# Exploring a minibinder interface with MraZ

The target is the transcriptional regulator MraZ from Veillonellaceae.

Target sequence: MFMNEYSHTIDTKGRMILPAKFREELGESFILAPGLDSCLCIYPRERWDAMIEKLQKLPFTKKDVRQLRRYLIGKSTEMECDKQGRILIPAHLRTLAKLKKNARIIGTGSTIEIWSSEVLKEQETESQPIDELAESLDMPMDFDF

Starting binder, an 81-residue minibinder: GSSGGGGISEAEMLDLEIEMTILTLLLIFFVMKRRKLEEALATDKNLSPEQRKNAEDNLKEAIASIAKTKALMAETAEKMQ

In silico complex, binder last:
């Protein structure tokens, strides 16, 4: 169970320390993925696998499931911490979450969220419907008319 | 109060949380699809009649999928209480 909030910096290569309590709970490898609103999420491997499996069982078309898988899996990265307890956040995910130098790392129970300190401050002072937040994301979706 | 049934197990709660997470991702996906289709229909003057009809049909599908996703989320949330 992931609890508490921490603040860390992201270095010029995109590396950030992951809190020790979170590393202990995550296991050897885990998934860094786009979050639900202008953030990133870290999922334990087992939870990620269960999410992907459940997606296949929901009553949606195979086309829609394939498109979501392409976006979600295609933008996600399996990773481990280095010997110093750091993760390397890929540039495309730093751009998606508007991460600069200052990050807040938040345990939300079953997952971990990584936020830009500036974006999180805006979220606390401005309430947005999820459809407005989804529009602000730059998701590459290919479709033909 | 209600005469609630027996408690929900930790395993059942975890399954509902996983379902809620993937349903929320689907909602974001369908909302973005809807918005891109709406924008295309509103601003792209070079759509052929066939392309416009296809975009309109896909828009109807996205709207229906948003509604289905929201209904499933409401059911899942109710089970988590």
């Amino acid at each position: 169970m992931f609890m508490n909030e921490y603040s860390h910096t992201i270095d010029t290569k995109g590396r950030m320390i992951l809190p020790a309590k979170f590393r202990e709970e995550l296991g050897e490898s885990f998934i860094l993925a786009p979050g639900l609103d202008s953030c990133l999420c870290i999922y334990p491997r087992e939870r990620w696998d269960a999410m992907i499996e459940k997606l296949q069982k929901l009553p949606f078309t195979k086309k829609d499931v394939r498109q979501l898988r392409r976006y979600l899996i295609g933008k996600s990265t399996e990773m481990e911490c280095d010997k110093q307890g750091r993760i390397l956040i890929p540039a495309h995910l730093r751009t998606l979450a508007k991460l600069k130098k200052n990050a807040r790392i938040i345990g939300t129970g079953s997952t971990i969220e990584i936020w830009s300190s500036e974006v999180l401050k805006e979220q606390e002072t401005e309430s947005q419907p999820i459809d407005e937040l989804a529009e602000s994301l730059d998701m590459p979706m290919d479709f033909d008319f | 109060g209600s005469s609630g049934g027996g408690g929900i197990s930790e395993a059942e709660m975890l399954d509902l949380e996983i379902e809620m997470t993937i349903l929320t991702l689907l909602l974001i996906f369908f909302v973005m699809k809807r918005r891109k289709l709406e924008e295309a229909l509103a601003t792209d003057k070079n759509l052929s009649p066939e392309q416009r009809k296809n975009a309109e049909d896909n828009l109807k599908e996205a709207i229906a999928s948003i509604a289905k996703t929201k209904a499933l989320m409401a059911e899942t949330a109710e089970k988590m209480q």

All structures and binding effects here are computed predictions, plausible estimates rather than measurements.

## Around the target's Phe60 and Asp64

The first variant changes the binder's Phe30 to Val and shows poorer predicted binding. Phe30, in the first helix, rests against the target's Phe60 and Asp64. The much shorter valine misses Phe60 and only grazes Asp64, while the binder's Leu26 and Leu72 also lose contacts. This spot probably needs the reach of a large side chain, so the phenylalanine stays.

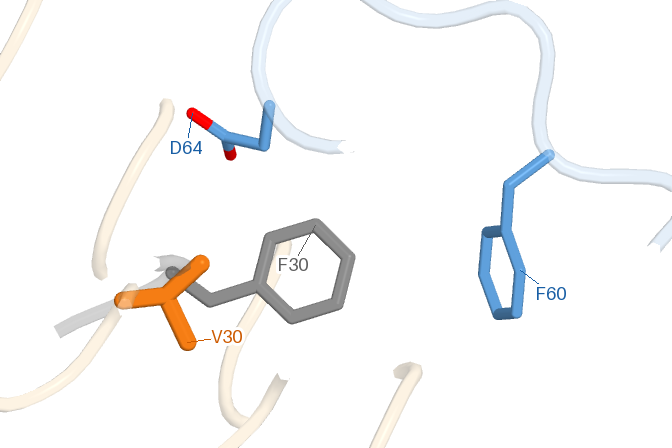
Phe30 to Val beside the target's Phe60 and Asp64, with the old side chain gray, the new one orange and target residues blue. Dashes in these pictures mark polar contacts in a single prediction; some don't hold up in repeat predictions, and the text doesn't count them.

If the binder is mutated Leu26 to Glu and Ser65 to Asp, it is expected to bind less strongly. Leu26 sits among the target's Leu55, Phe60 and Leu68, and glutamate keeps only the Phe60 contact. On the second helix, Asp65 puts a negative charge near the target's Asp64, which serine hardly touched. Charge in a greasy patch and repulsion between acids could each contribute, and neither mutation is kept.

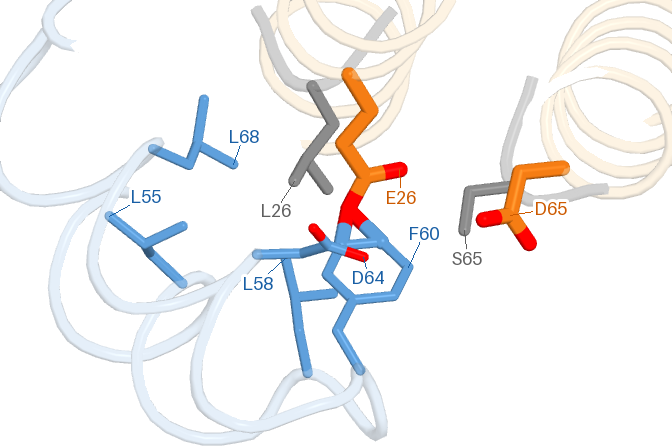
Leu26 to Glu and Ser65 to Asp near the target's Leu55, Phe60, Asp64 and Leu68.

## Along the binder's first helix

Met32 to Ser, placed in the starting design, leaves predicted binding about where it was. Methionine lies against the target's Ala134, Met139 and Met141, whereas serine makes no lasting contact. Those methionine contacts apparently contribute little, but with nothing gained, Met32 remains.

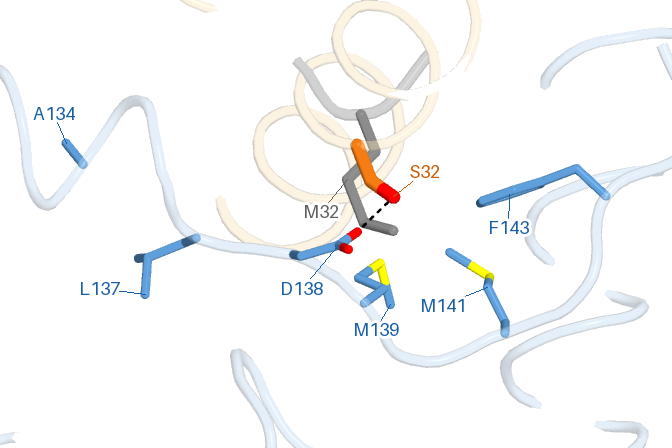
Met32 to Ser near the target's Ala134, Met139 and Met141.

The variant combining Thr24 to Lys and Leu25 to His is predicted to bind more strongly than the best design so far. Lysine keeps threonine's contact with the target's Leu36, and its long chain also reaches Ile130. Histidine preserves leucine's packing against the target's Leu36 and Leu72 and adds a hydrogen bond to Tyr43. Either addition could help, and both mutations are carried forward.

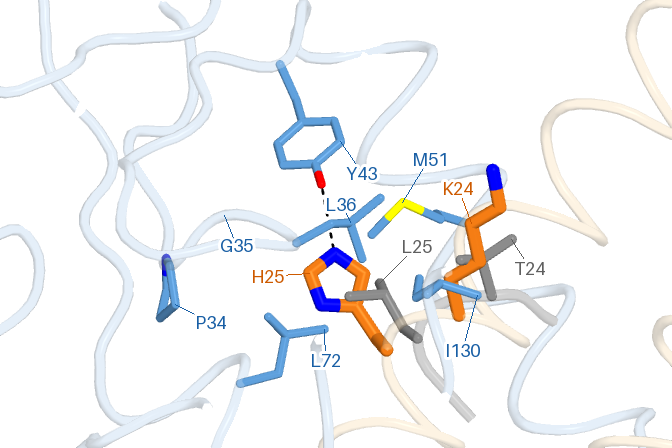
Thr24 to Lys and Leu25 to His with the target's Leu36, Tyr43, Leu72 and Ile130.

With Ile22 to Leu and Leu27 to Pro, computed affinity falls sharply. Leu22 retains isoleucine's contacts with the target's Met51 and Leu55 and adds Lys54 and Leu58. Pro27 loses leucine's contact with the target's Asp131. Proline also lacks the backbone hydrogen that a helix uses for hydrogen bonding, making it the likelier culprit in the middle of the main binding helix. The pair is dropped.

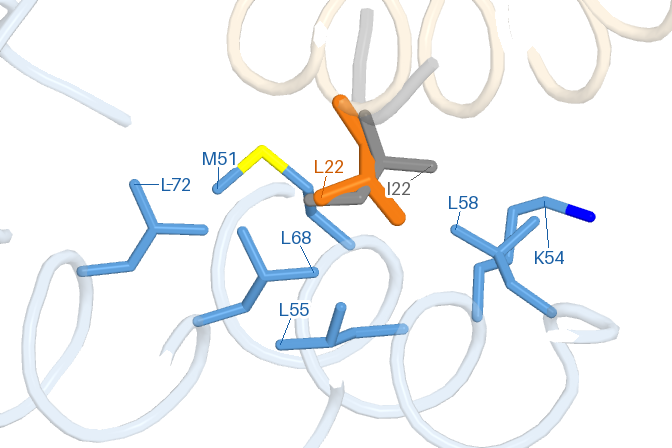
Ile22 to Leu among the target's Met51, Lys54, Leu55 and Leu58.

The Phe29 to Met variant shows better predicted binding and becomes the best design so far. Like phenylalanine, methionine touches the target's Gln67, Leu68, Met141 and Phe143, but it trades Tyr71 for Asp64. A flexible chain may fit more easily than a rigid ring between this target helix and the C-terminal tail. The gain comes even though the binder's His25 loses its hydrogen bond to the target's Tyr43.

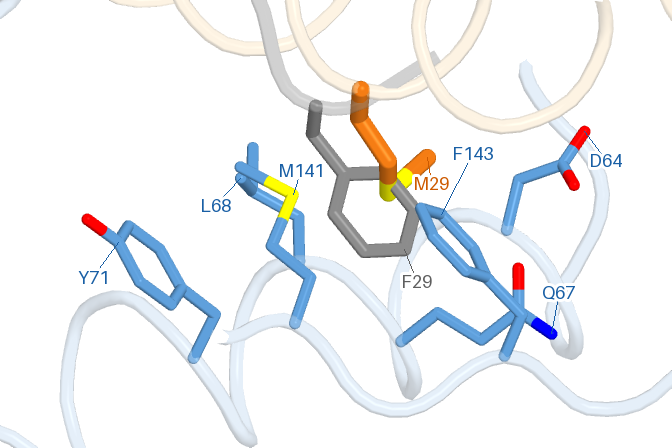
Phe29 to Met among the target's Asp64, Gln67, Leu68, Tyr71, Met141 and Phe143.

## Facing the target's C-terminal stretch

Mutate Lys33 to Asn, and the binder is expected to bind about as strongly as before. Asparagine gives up lysine's salt bridge to the target's Asp64, yet still hydrogen bonds to Gln67 and lies against Phe143 and Phe145. The positive charge seems dispensable, though the design keeps its lysine.

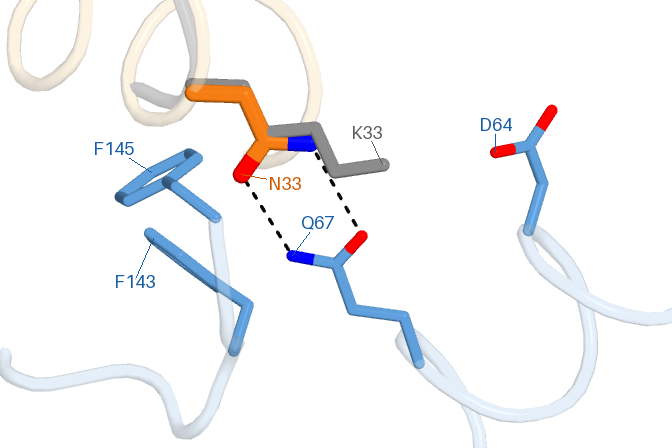
Lys33 to Asn with the target's Asp64, Gln67, Phe143 and Phe145.

Val31 to Leu shifts predicted binding unfavorably and is set aside. Valine meets the target's Ala134 and Glu135, while leucine meets Asp131 and Ala134. Nearby, the binder's Arg35 loses its hydrogen bond to the backbone of the target's Ala134, and Met32 loses touch with the target's Asp138. The extra bulk may nudge this short target helix away from its snuggest position.

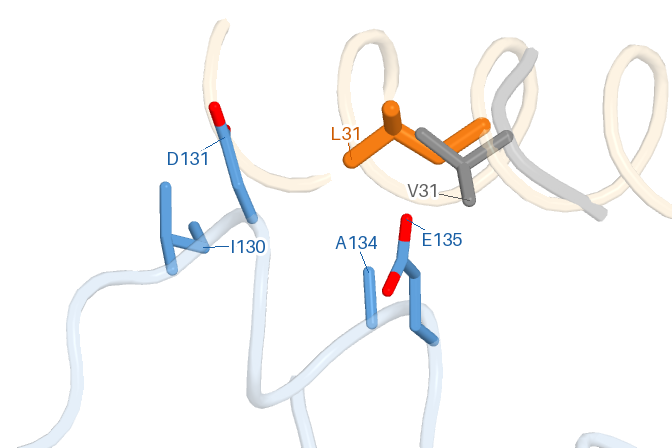
Val31 to Leu beside the target's Asp131, Ala134 and Glu135.

## The patches near the target's Leu58 and Leu36

A variant pairing Ile22 to Leu with Lys68 to Phe binds more strongly in the prediction, and both mutations are kept. Leu22 touches the same target residues that isoleucine now does: Met51, Lys54, Leu55 and Leu58. On the second helix, Phe68 forfeits lysine's hydrogen bond to the backbone of the target's Pro59 but still covers Pro59 and Phe60. An aromatic ring plausibly suits those two rings, although neither mutation is tested alone. Leu22's presence here also strengthens the suspicion that proline caused the earlier drop.

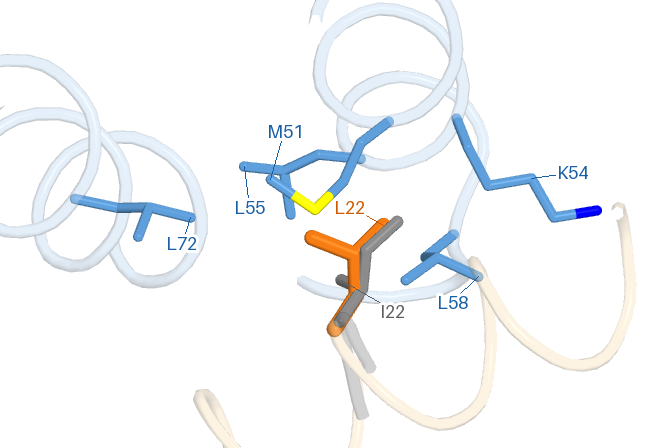
Ile22 to Leu against the target's Met51, Lys54, Leu55 and Leu58.

With Lys24 to Gln, computed affinity roughly matches the best design so far, which keeps Lys24. Both side chains span the target's Leu36 and Ile130. Since glutamine is neutral, length probably matters more here than charge.

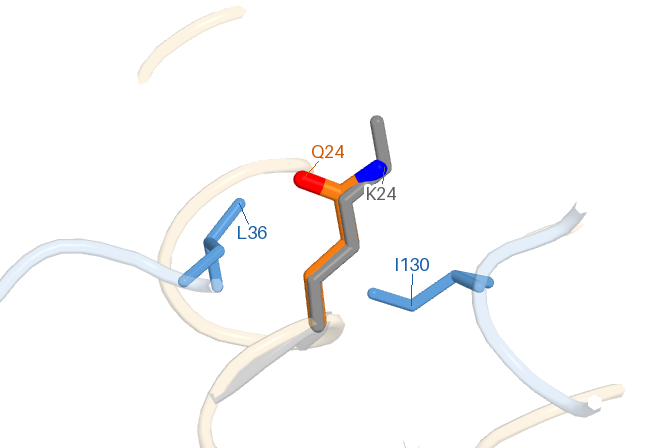
Lys24 to Gln between the target's Leu36 and Ile130.

## The target's tail, from Ala134 to Phe145

The variant with Arg35 to His and Lys36 to Tyr shows essentially unchanged predicted binding and is not adopted. Histidine still touches the target's Glu135 but loses arginine's hydrogen bonds to the backbone of Ala134, Glu135 and Leu137. Tyrosine leans on the target's Phe143 and Phe145, just as lysine does. Either both changes matter little, or their effects cancel.

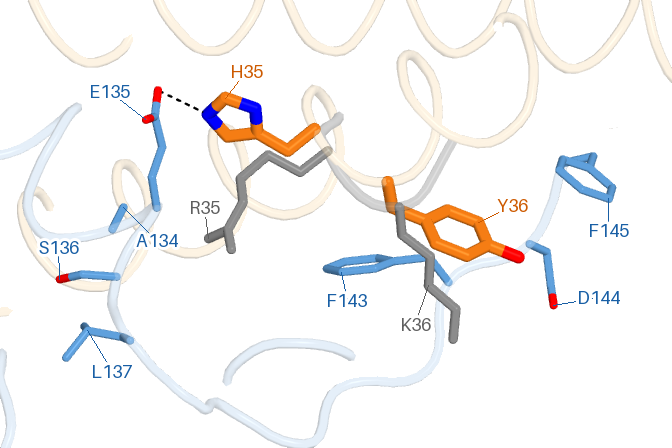
Arg35 to His and Lys36 to Tyr along the target's Ala134, Glu135, Leu137, Phe143 and Phe145.

Given Met32 to Lys and Arg35 to Leu, the binder is expected to hold the target about as strongly. Leu35 keeps only the contact with the target's Glu135. Lys32 abandons methionine's packing on the target's Asp138, Met139 and Phe143 and takes over the backbone hydrogen bonds that arginine made to Ala134, Glu135 and Leu137. A positive group suits the carbonyls exposed at a helix end, and it can apparently come from either position. Met32 and Arg35 stay.

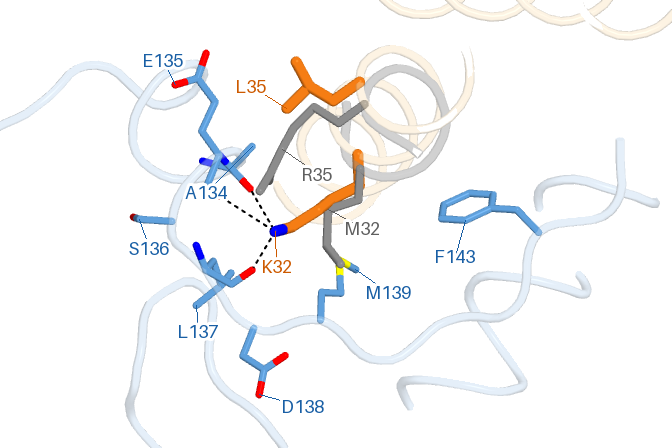
Met32 to Lys and Arg35 to Leu near the target's Ala134, Glu135, Leu137, Met139 and Phe143.

Asn58 to Val, on the second helix, makes little difference to predicted binding and is not retained. Asparagine just brushes the target's Phe145, and valine has no consistent contact at all. The position probably lies too near the edge of the interface to matter much.

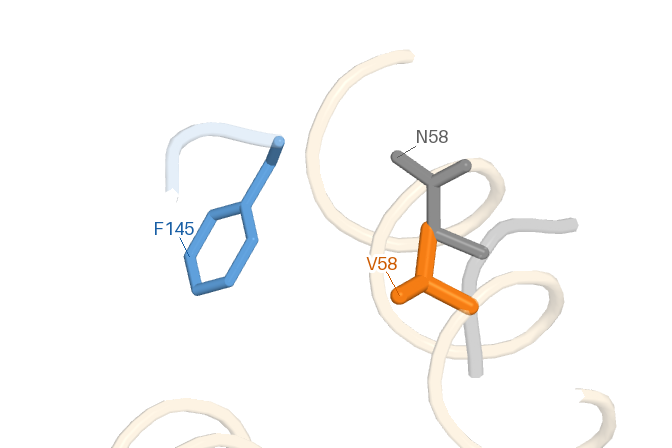
Asn58 to Val near the target's Phe145.

## The target's Leu36 and Pro59 loops

The variant carrying His25 to Trp and Lys33 to Gln is predicted to bind about as strongly as the best design so far. Histidine touches the target's Leu36 and Leu68, and tryptophan extends this to Pro34, Gly35, Tyr71, Leu72, Leu137 and Met139. Gln33 keeps the hydrogen bond to the target's Gln67 and the contact with Phe143, loses Phe145, and removes a positive charge close to Lys63. The contacts do not explain why so much added packing yields no gain. Neither mutation is kept.

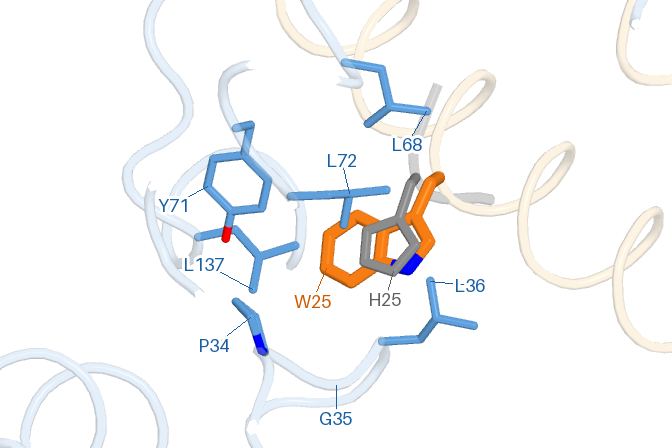
His25 to Trp among the target's Pro34, Gly35, Leu36, Leu68, Tyr71, Leu72 and Leu137.

With Lys24 to Thr and Phe68 to Leu, computed affinity drops steeply, and both are discarded. Threonine holds on to the target's Leu36 but no longer reaches Ile130, and the binder's Ile28 loses Ile130 too. Leucine at binder position 68 touches the target's Phe60 but not Pro59. Shorter side chains seem to loosen two separate parts of the interface, though their shares of the loss are unknown.

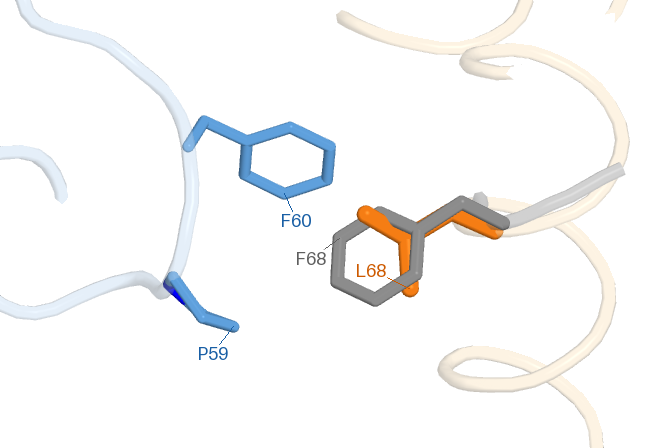
Phe68 to Leu beside the target's Pro59 and Phe60.

The variant with His25 to Tyr and Met32 to Asn shows about the same predicted binding. Tyrosine keeps histidine's contacts with the target's Leu36 and Leu68, adds Gly35 and Leu72, and hydrogen bonds to Tyr43 and the Pro34 backbone. Asparagine retains methionine's contacts and hydrogen bonds to the backbone of the target's Leu137 and Met139. The new bonds may merely repay the cost of stripping water from polar groups. His25 and Met32 remain.

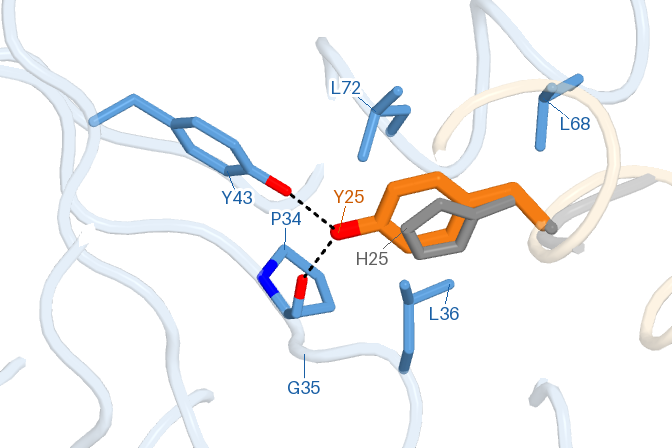
His25 to Tyr with the target's Pro34, Gly35, Leu36, Tyr43, Leu68 and Leu72.

## What MraZ wants from a binder

The best design overall carries Ile22 to Leu, Thr24 to Lys, Leu25 to His, Phe29 to Met and Lys68 to Phe. It is predicted to bind far better than the starting design, with a confidently modelled interface.

Final binder: GSSGGGGISEAEMLDLEIEMTLLKHLLIMFVMKRRKLEEALATDKNLSPEQRKNAEDNLKEAIASIAFTKALMAETAEKMQ

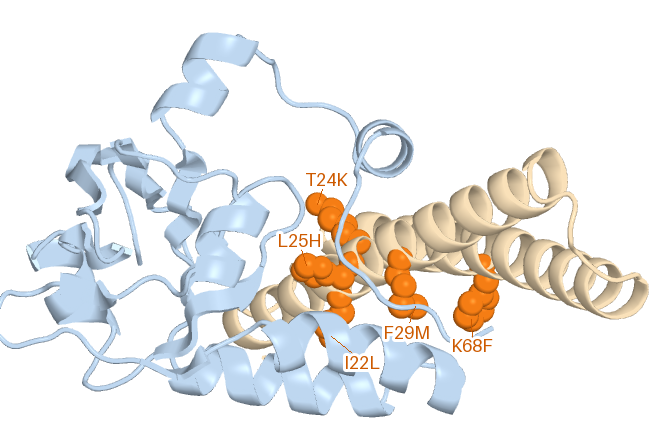
The whole final complex, with the target pale blue, the binder pale orange and side chains that differ from the start as orange spheres.

The predictions favor a long helix with a largely hydrophobic center. The binder's Leu22 and Leu26 cover the target's surface from Met51 to Leu68, and flexible Met29 fits between the target's Leu68 and its tail. The target's Pro59 and Phe60 loop appears to favor aromatic partners, with the binder's Phe30 against Phe60 and Phe68 against both. Binder position 24 seems to need a side chain long enough to span the target's Leu36 and Ile130, such as lysine or glutamine. Position 25 accommodates histidine, tyrosine or tryptophan, while position 31 prefers compact valine to leucine.

Binder positions 32, 33, 35, 36 and 58 tolerate the substitutions tried, and added contacts alone do not guarantee a predicted gain. The predictions argue against shrinking Phe30 or enlarging Val31. Less certainly, because these mutations came in pairs, they also warn against shortening positions 24 and 68, placing acids at 26 and 65, and putting proline in the middle of the binding helix.